User: The target is an 8-oxo-dGTP diphosphatase from Magnetococcaceae: MSAGGAGKPLLLVSAALIEDAAGRVLLTQRKPRAHLPLCWEFPGGKVEAGETPEAALMREMREEVGIEIADLKPWRFVSHDYATFHLLMPLFSCRIASGEPQALDVHAVAWFERDQLRALDWPPADEPLLEALLAQ

The starting binder is a nanobody: DVQLVESGGGVVQPGGSLRLSCVASGYAFSLLQMGWYRQAPGKEREKVAHIFSLGGTYYADSAKGRFTISRDESKNTVYLQMNSLRPEDTAAYYCRAISAYDGRIYWGQGTLVTVSS

Structure prediction before any mutation:
């Protein structure tokens, strides 16, 4: 089912909340020439035709970060109206099943302590997720 | 498009205070994340403080305890209150906005702060 606001395309993106044993959060950095350049965000990507959001997330983690993920559980979602598209983004908590995170198709990937998160530039759509994460 | 206009810079003695203002126009102010950056001569521009649309704040270590960022929705203005100023705070100060509507980053023209005796 598709929905668009005021003639805009709907962009469905699946994203991951990945934490290590120390409670650090894995984030990826957008490329310098992308929309919201150099912002840090939850890893993820566009859900393609014929994919579930879970399948898309697993594929994106292999392609962008070089990891296999497992134990995906719905955590939250975001709906955000940008000028040229409407974003719908389900987030799944999950774990790394194998591999070491690498910046394969993102500008950077890194682990952050929770007290480091507000120092980063975040996409506006991710603010509610950041606040929810910090409230835990 | 968002336009940002800073004011409030000037010359002040060590230990003094200044309040910088940044007036935003173009979009509803509530859709902007706002921040202050500075660039001292010969140095790279650095983030000083940031206020998220939902009200969370960040301060660089050099600013903590001395500077306060705040926003006034009725005046479409973000402020940086700078107390206990030091000569190393001398820099051009820039307002930056990240727009929740178009996902773009906007910069002001800068306002000069000089801390000297």
């Amino acid at each position: 089912m598709s929905a668009g606001g005021a003639g805009k395309p709907l962009l469905l993106v699946s994203a991951a909340l990945i934490e290590d044993a120390a409670g650090r959060v894995l984030l990826t950095q957008r490329k310098p020439r992308a929309h919201l350049p150099l912002c840090w965000e939850f890893p993820g990507g566009k859900v393609e035709a014929g994919e579930t959001p879970e399948a898309a997330l697993m594929r994106e983690m292999r392609e962008e970060v070089g990891i296999e993920i497992a134990d995906l559980k719905p955590w939250r979602f975001v709906s955000h109206d940008y000028a040229t598209f409407h974003l719908l983004m389900p987030l799944f908590s999950c774990r790394i099943a194998s591999g070491e995170p690498q910046a394969l198709d993102v500008h950077a990937v890194a682990w952050f302590e929770r007290d480091q998160l507000r120092a980063l530039d975040w996409p506006p759509a991710d603010e509610p997720l950041l606040e929810a994460l910090l409230a835990q | 498009d968002v336009q940002l206009v800073e004011s409030g810079g000037g010359v002040v003695q060590p230990g003094g205070s200044l309040r910088l203002s940044c007036v935003a126009s173009g979009y509803a102010f509530s859709l902007l994340q706002m921040g202050w950056y500075r660039q001292a001569p010969g140095k790279e521009r650095e983030k000083v403080a940031h206020i998220f649309s939902l009200g969370g704040t960040y301060y660089a270590d050099s600013a903590k305890g001395r500077f306060t960022i705040s926003r006034d929705e009725s005046k479409n203005t973000v402020y940086l209150q700078m107390n206990s100023l030091r000569p190393e705070d001398t820099a051009a100060y820039y307002c930056r906005a990240i727009s929740a509507y178009d996902g773009r980053i906007y910069w002001g023209q800068g306002t000069l702060v000089t801390v000297s005796s």

How does it sit on the target?

Reply: All the structures and effects described here are model predictions, and none has been checked by experiment. Numbering is sequential along each chain, not by an antibody scheme.

The binder's CDR2 lies against the target's helices. Its F52 rests on target R118, W122, E127 and L130, and its Y58 covers R118 and A119. Binder Q33, S53 and L54 hydrogen-bond to target E127, while binder K47 and R96 form salt bridges with target D121. In CDR3, I98 and A100 lean on target P124, and the backbones of A100, Y101 and D102 bond to target H80, A83 and H35, respectively.

User: Does G103E disrupt the binder's association with the target?

Reply: No, association is predicted to be promoted. The CDR3 glycine only grazes target H35, L36 and Y82, whereas glutamate lies against L36 and Y82 and hydrogen-bonds to Y82. Binder Q33 also gains a bond to the target's W122 backbone, and binder Y101 settles against Y82. Filling this space probably outweighs the loss of binder D102's bond to H35 and binder I105's contact with target P37. This design becomes the parent sequence, the baseline for further edits.

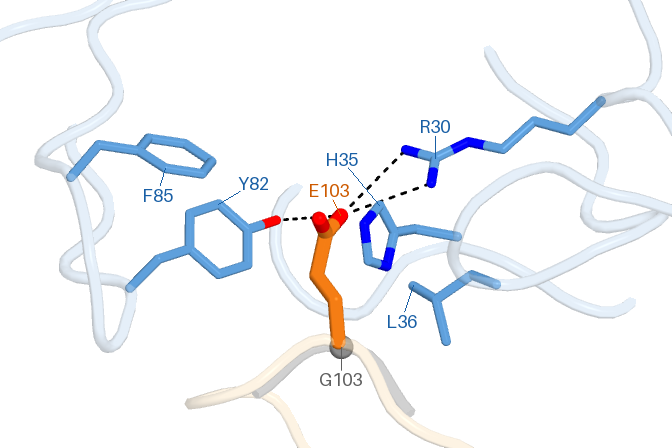
G103E near target R30, H35, L36, Y82 and F85, with the old residue in gray, the new one in orange and the target's residues in blue. Each close-up shows one of several predicted models, with close polar atoms joined by dashes; the description keeps to bonds found in a majority of the models.

User: Gain, loss or no change from S53I with I105T?

Reply: A predicted gain. In CDR2, isoleucine keeps the backbone bond to target E127 and trades serine's side-chain bond for packing against that residue. In CDR3, position 105 is marginal before and after, with threonine just brushing target L36. Binder Q33 also picks up contact with target P124. Closer packing near E127 is a plausible cause, but neither edit can be credited alone. Both enter the parent sequence.

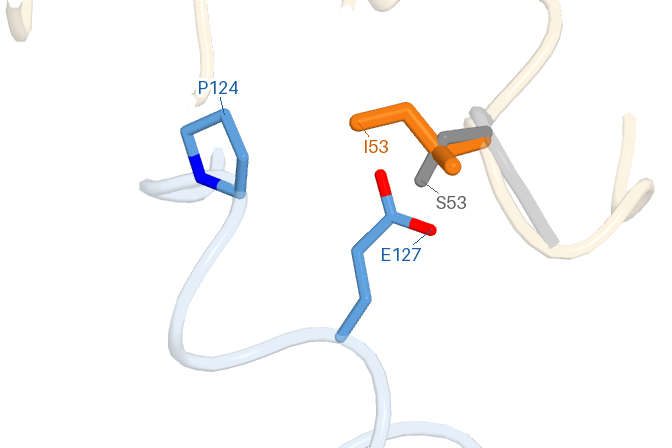
S53I beside target P124 and E127.

User: Is I98M favourable or unfavourable for binding?

Reply: Neither; it looks neutral in the predictions. This CDR3 side chain shifts from target P124 to L36 and C39, and binder Y37 gains a hydrogen bond to target D121. One hydrophobic contact seems to stand in for another. The parent sequence keeps I98.

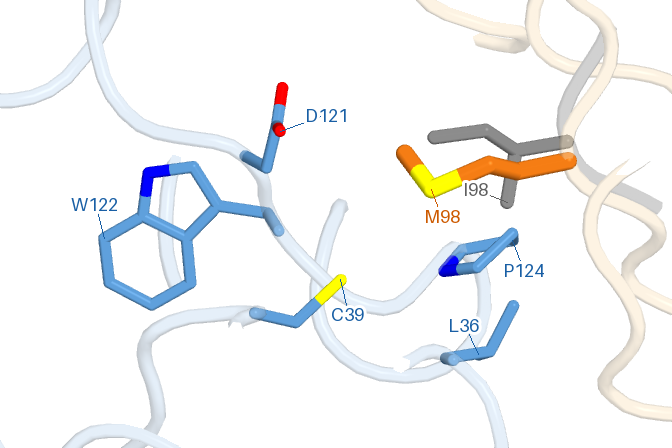
I98M among target L36, C39, D121, W122 and P124.

User: Determine whether binding rises after R96W with E103D.

Reply: No, predicted binding falls. At the base of CDR3, R96 pairs with target D121, while tryptophan finds no lasting contact. In the parent sequence E103 now reaches target R30 too. The shorter aspartate loses that salt bridge, though it retains contact with target H35 and L36 and the bond to Y82. Binder D102 regains its bond to H35. Either lost charge pair could explain the decline, and neither edit is kept.

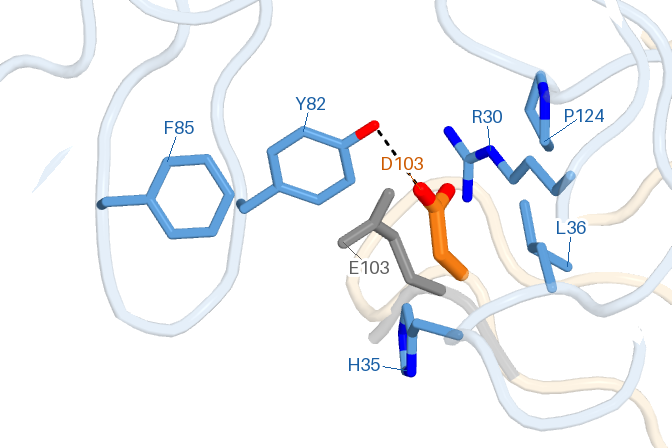
E103D near target R30, H35, L36 and Y82.

User: Does G56R strengthen or weaken the complex?

Reply: It is predicted to do neither. The CDR2 glycine hardly meets the target. Arginine forms a salt bridge with target E131 but also lies against the positive target R118, so attraction and repulsion may cancel. Elsewhere, binder Y37 bonds to target D121 and binder E103 touches target F85, while binder L54 loses contact with E131. G56 stays.

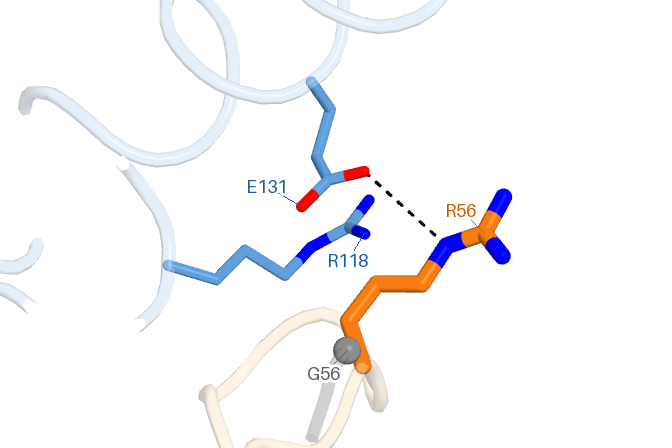
G56R beside target R118 and E131.

User: How do Y58E and A100W together alter the interaction?

Reply: The predicted interaction is greatly diminished. In the parent sequence, Y58 in CDR2 covers target R118 and A119, and A100 in CDR3 sits against target P124 with its backbone bonded to H80. The variant cannot be placed reliably, so its contacts are unknown. Losing the aromatic ring or crowding the alanine's site could be responsible, and this design cannot separate the two. Both edits are dropped.

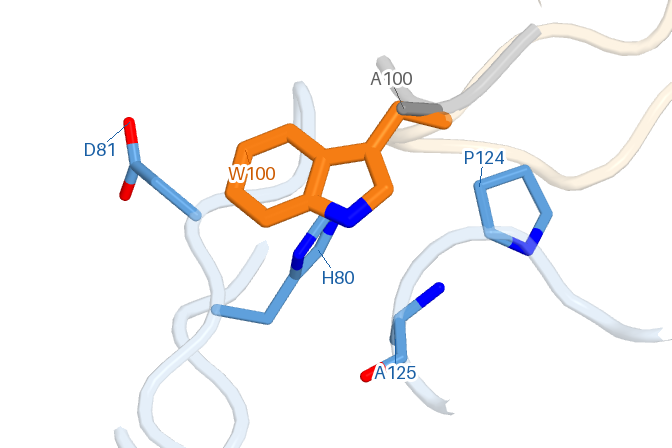
A100W laid onto the parent sequence's pose, near target H80, D81, P124 and A125.

User: Does Y101W with E103W disrupt association?

Reply: No, predicted association is essentially unaffected. W101 keeps tyrosine's packing on target Y82 and A83 and its backbone bond to A83, and extends to D81. W103 gives up the links to target R30 and the Y82 hydroxyl, but lies across H35, L36, Y82 and F85 and bonds backbone to backbone with L36. Broad aromatic contact may compensate for the polar losses, although the edits could also offset each other. The parent sequence is unchanged.

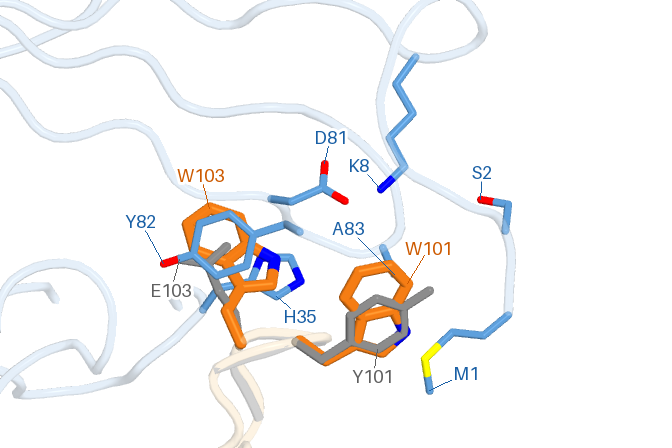
Y101W and E103W near target K8, H35, D81, Y82 and A83.

User: Gain, loss or no change from S99F?

Reply: The predictions show a gain. Serine and phenylalanine both merely skim target P124, so direct contact does not explain it. Nearby, binder Y101 gains a hydrogen bond to target K8 and contact with D81, while binder E103 comes away from target L36. The ring may influence how CDR3 sits. S99F joins the parent sequence.

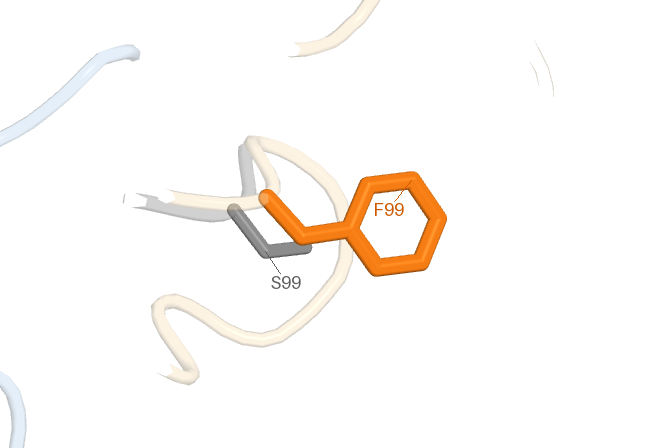
S99F, with no target residue close enough to be drawn.

User: Is I98R favourable or unfavourable?

Reply: Unfavourable, as modelled. Arginine keeps the contacts that isoleucine now makes with target L36 and P124, and adds a salt bridge to target D121. However, binder K47 loses its own bridge to D121, and binder E103 loses target R30 while regaining L36. The extra positive charge probably competes for an aspartate that is already paired, a problem the uncharged methionine avoids. I98 stays.

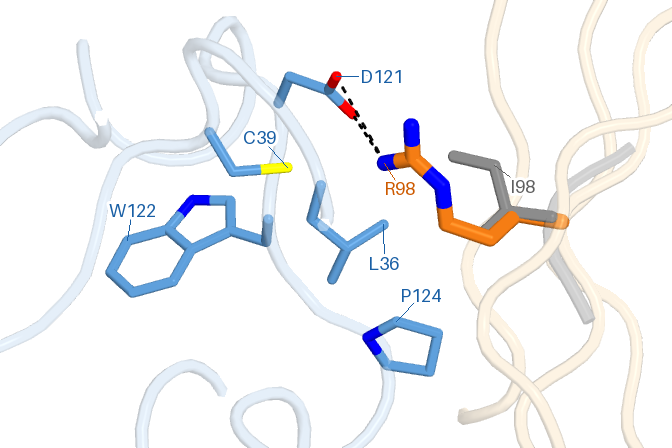
I98R among target L36, C39, D121, W122 and P124.

User: Determine whether binding rises after L54P.

Reply: No, it is predicted to fall sharply. This CDR2 leucine lies along target E127, P128 and E131, and its backbone bonds to E127. Proline has no backbone NH to donate, and both that bond and the P128 contact disappear. Binder I53 also loses its packing on E127, and binder R96 its bridge to target D121, suggesting that the disturbance spreads. L54 is retained.

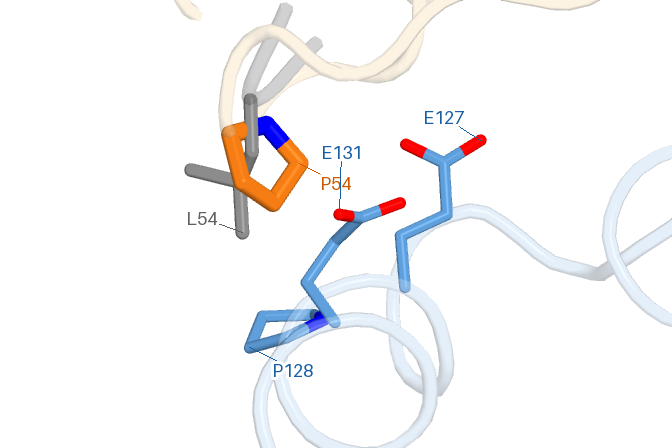
L54P beside target E127, P128 and E131.

User: Does Y58V strengthen or weaken the complex?

Reply: It weakens the modelled complex. Valine still touches target R118 and A119, but binder K47 loses its bond to the A119 backbone, binder F52 loses target L130, and binder R96 loses target D121. The broad tyrosine ring seems to help seat this side of the binder in a way valine cannot. Y58 stays.

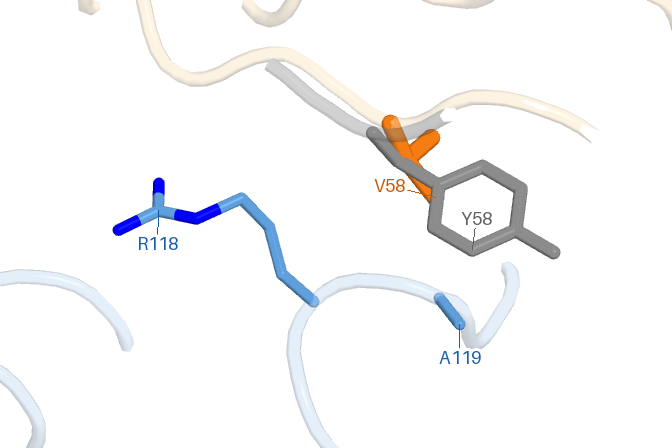
Y58V beside target R118 and A119.

User: How does Y101M alter the interaction?

Reply: It leaves the predicted interaction about the same. Methionine loses tyrosine's hydrogen bond to target K8 and its packing on D81, Y82 and A83, but preserves the backbone bond to A83. Tryptophan preserves that bond too, so the backbone may matter more here than the side chain. The parent sequence keeps Y101.

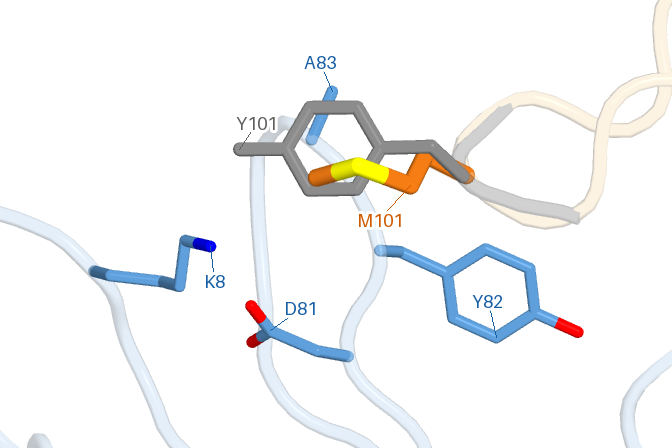
Y101M near target K8, D81, Y82 and A83.

User: Does E103I disrupt association?

Reply: Yes, association is predicted to be severely disrupted. Isoleucine touches target H35 and Y82 and makes a backbone bond with L36, but forfeits the salt bridge to R30 and the hydrogen bond to Y82. Binder I98 also loses target L36. Tryptophan lacks the same polar links yet is tolerated alongside Y101W, so perhaps the smaller, branched isoleucine covers too little surface to compensate. E103 stays.

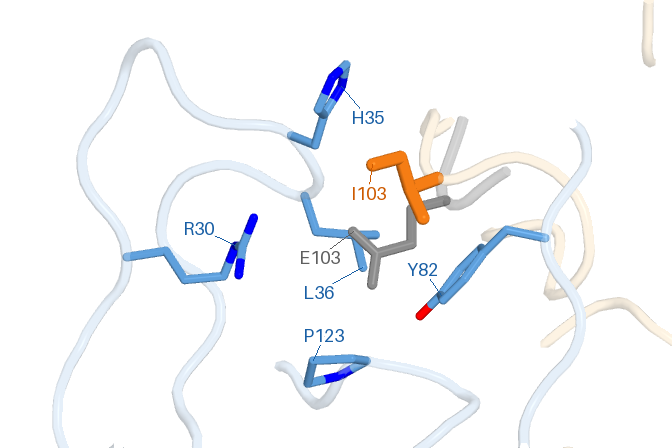
E103I near target R30, H35, L36, Y82 and P123.

User: Gain, loss or no change from Y58E alone?

Reply: A large predicted loss. The tyrosine's cover over target R118 and A119 is removed, and no dependable binding arrangement emerges. Although glutamate might seem a natural partner for R118, this result and Y58V suggest that the site needs the ring's packing. Y58E is enough to account for the earlier decline with A100W, leaving that edit's own effect unknown. It is not kept.

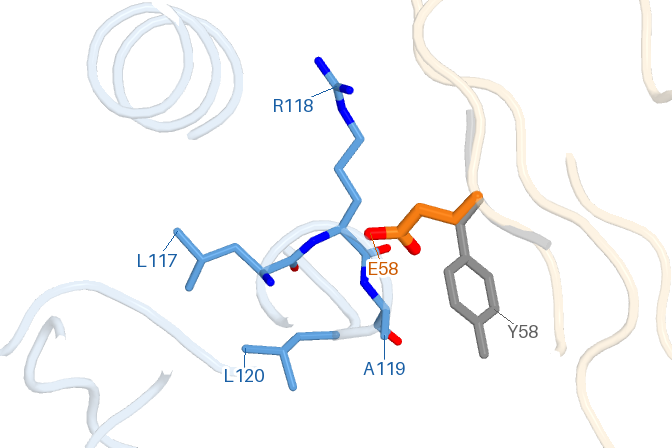
Y58E laid onto the parent sequence's pose, near target L117, R118, A119 and L120.

User: Is F52Y favourable or unfavourable?

Reply: It is predicted to be unfavourable. Tyrosine keeps phenylalanine's contacts with target R118, W122, E127 and L130, and adds hydrogen bonds to the backbones of R118 and L120. The contacts alone do not explain the decline. Burying a hydroxyl in this partly hydrophobic pocket may cost more than the new bonds return. F52 stays.

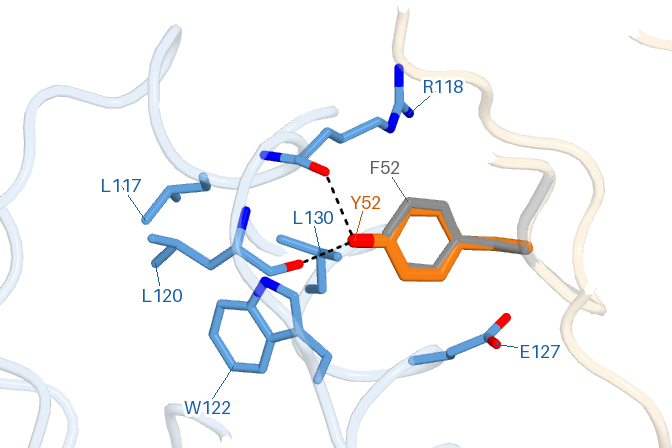
F52Y among target R118, L120, W122, E127 and L130.

User: Determine whether binding rises after F52I.

Reply: No, computed binding falls steeply. Isoleucine loses target R118, W122 and L130, touching only E127 and E131, and binder K47 loses its bond to target A119. New bonds from binder H50 to target R118 and from binder D102 to target H35 do not make up for this. Hydrophobicity alone seems insufficient without the ring's reach and shape. The edit is dropped.

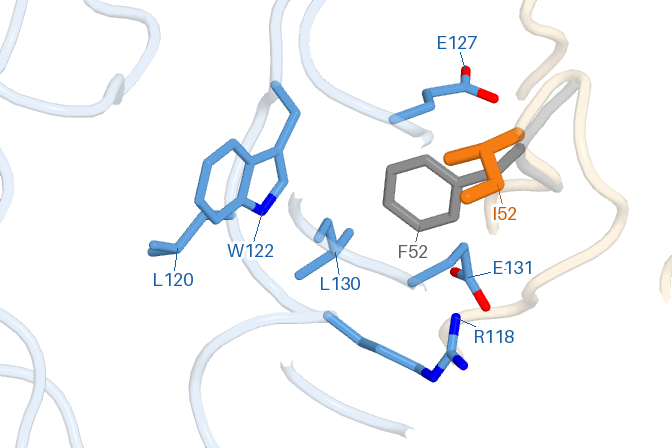
F52I near target R118, W122, E127, L130 and E131.

User: Which design comes out best overall?

Reply: The one carrying S53I, S99F, E103 in place of glycine, and I105T. Its interface is modelled with confidence, and it is predicted to bind far better than the start.

Its sequence is: DVQLVESGGGVVQPGGSLRLSCVASGYAFSLLQMGWYRQAPGKEREKVAHIFILGGTYYADSAKGRFTISRDESKNTVYLQMNSLRPEDTAAYYCRAIFAYDERTYWGQGTLVTVSS

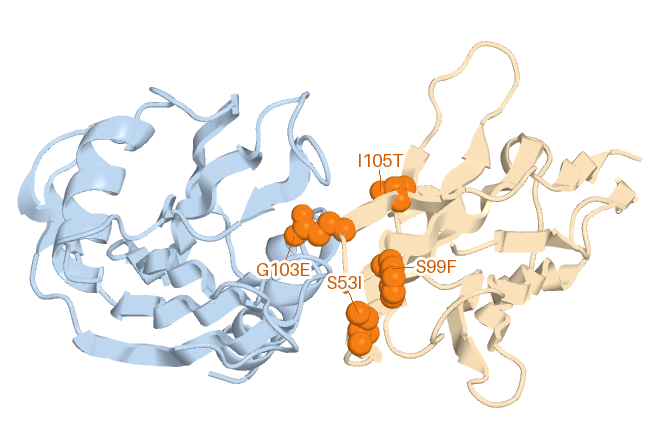
The whole final complex, with the target in pale blue, the binder in pale orange and the side chains that differ from the start as orange spheres.

User: What does this target want from a binder?

Reply: The predictions favor aromatic packing against the target's helices, with phenylalanine at binder position 52 beside target W122 and L130, and tyrosine at 58 over target R118 and A119. Target E127 is best met by binder Q33 and the backbones of I53 and L54, and target D121 by binder K47 and R96.

In CDR3, they favor glutamate at 103, reaching target R30 and Y82, an uncharged hydrophobic residue at 98, and phenylalanine at 99, whose benefit seems indirect. Position 101 tolerates different side chains, each keeping the backbone bond to target A83.

The changes to avoid are proline at 54, valine or glutamate at 58, tyrosine or isoleucine at 52, isoleucine at 103, and another positive charge at 98. An added salt bridge or hydrogen bond brings no predicted benefit here when it crowds a like charge, displaces an existing partner or buries a polar group.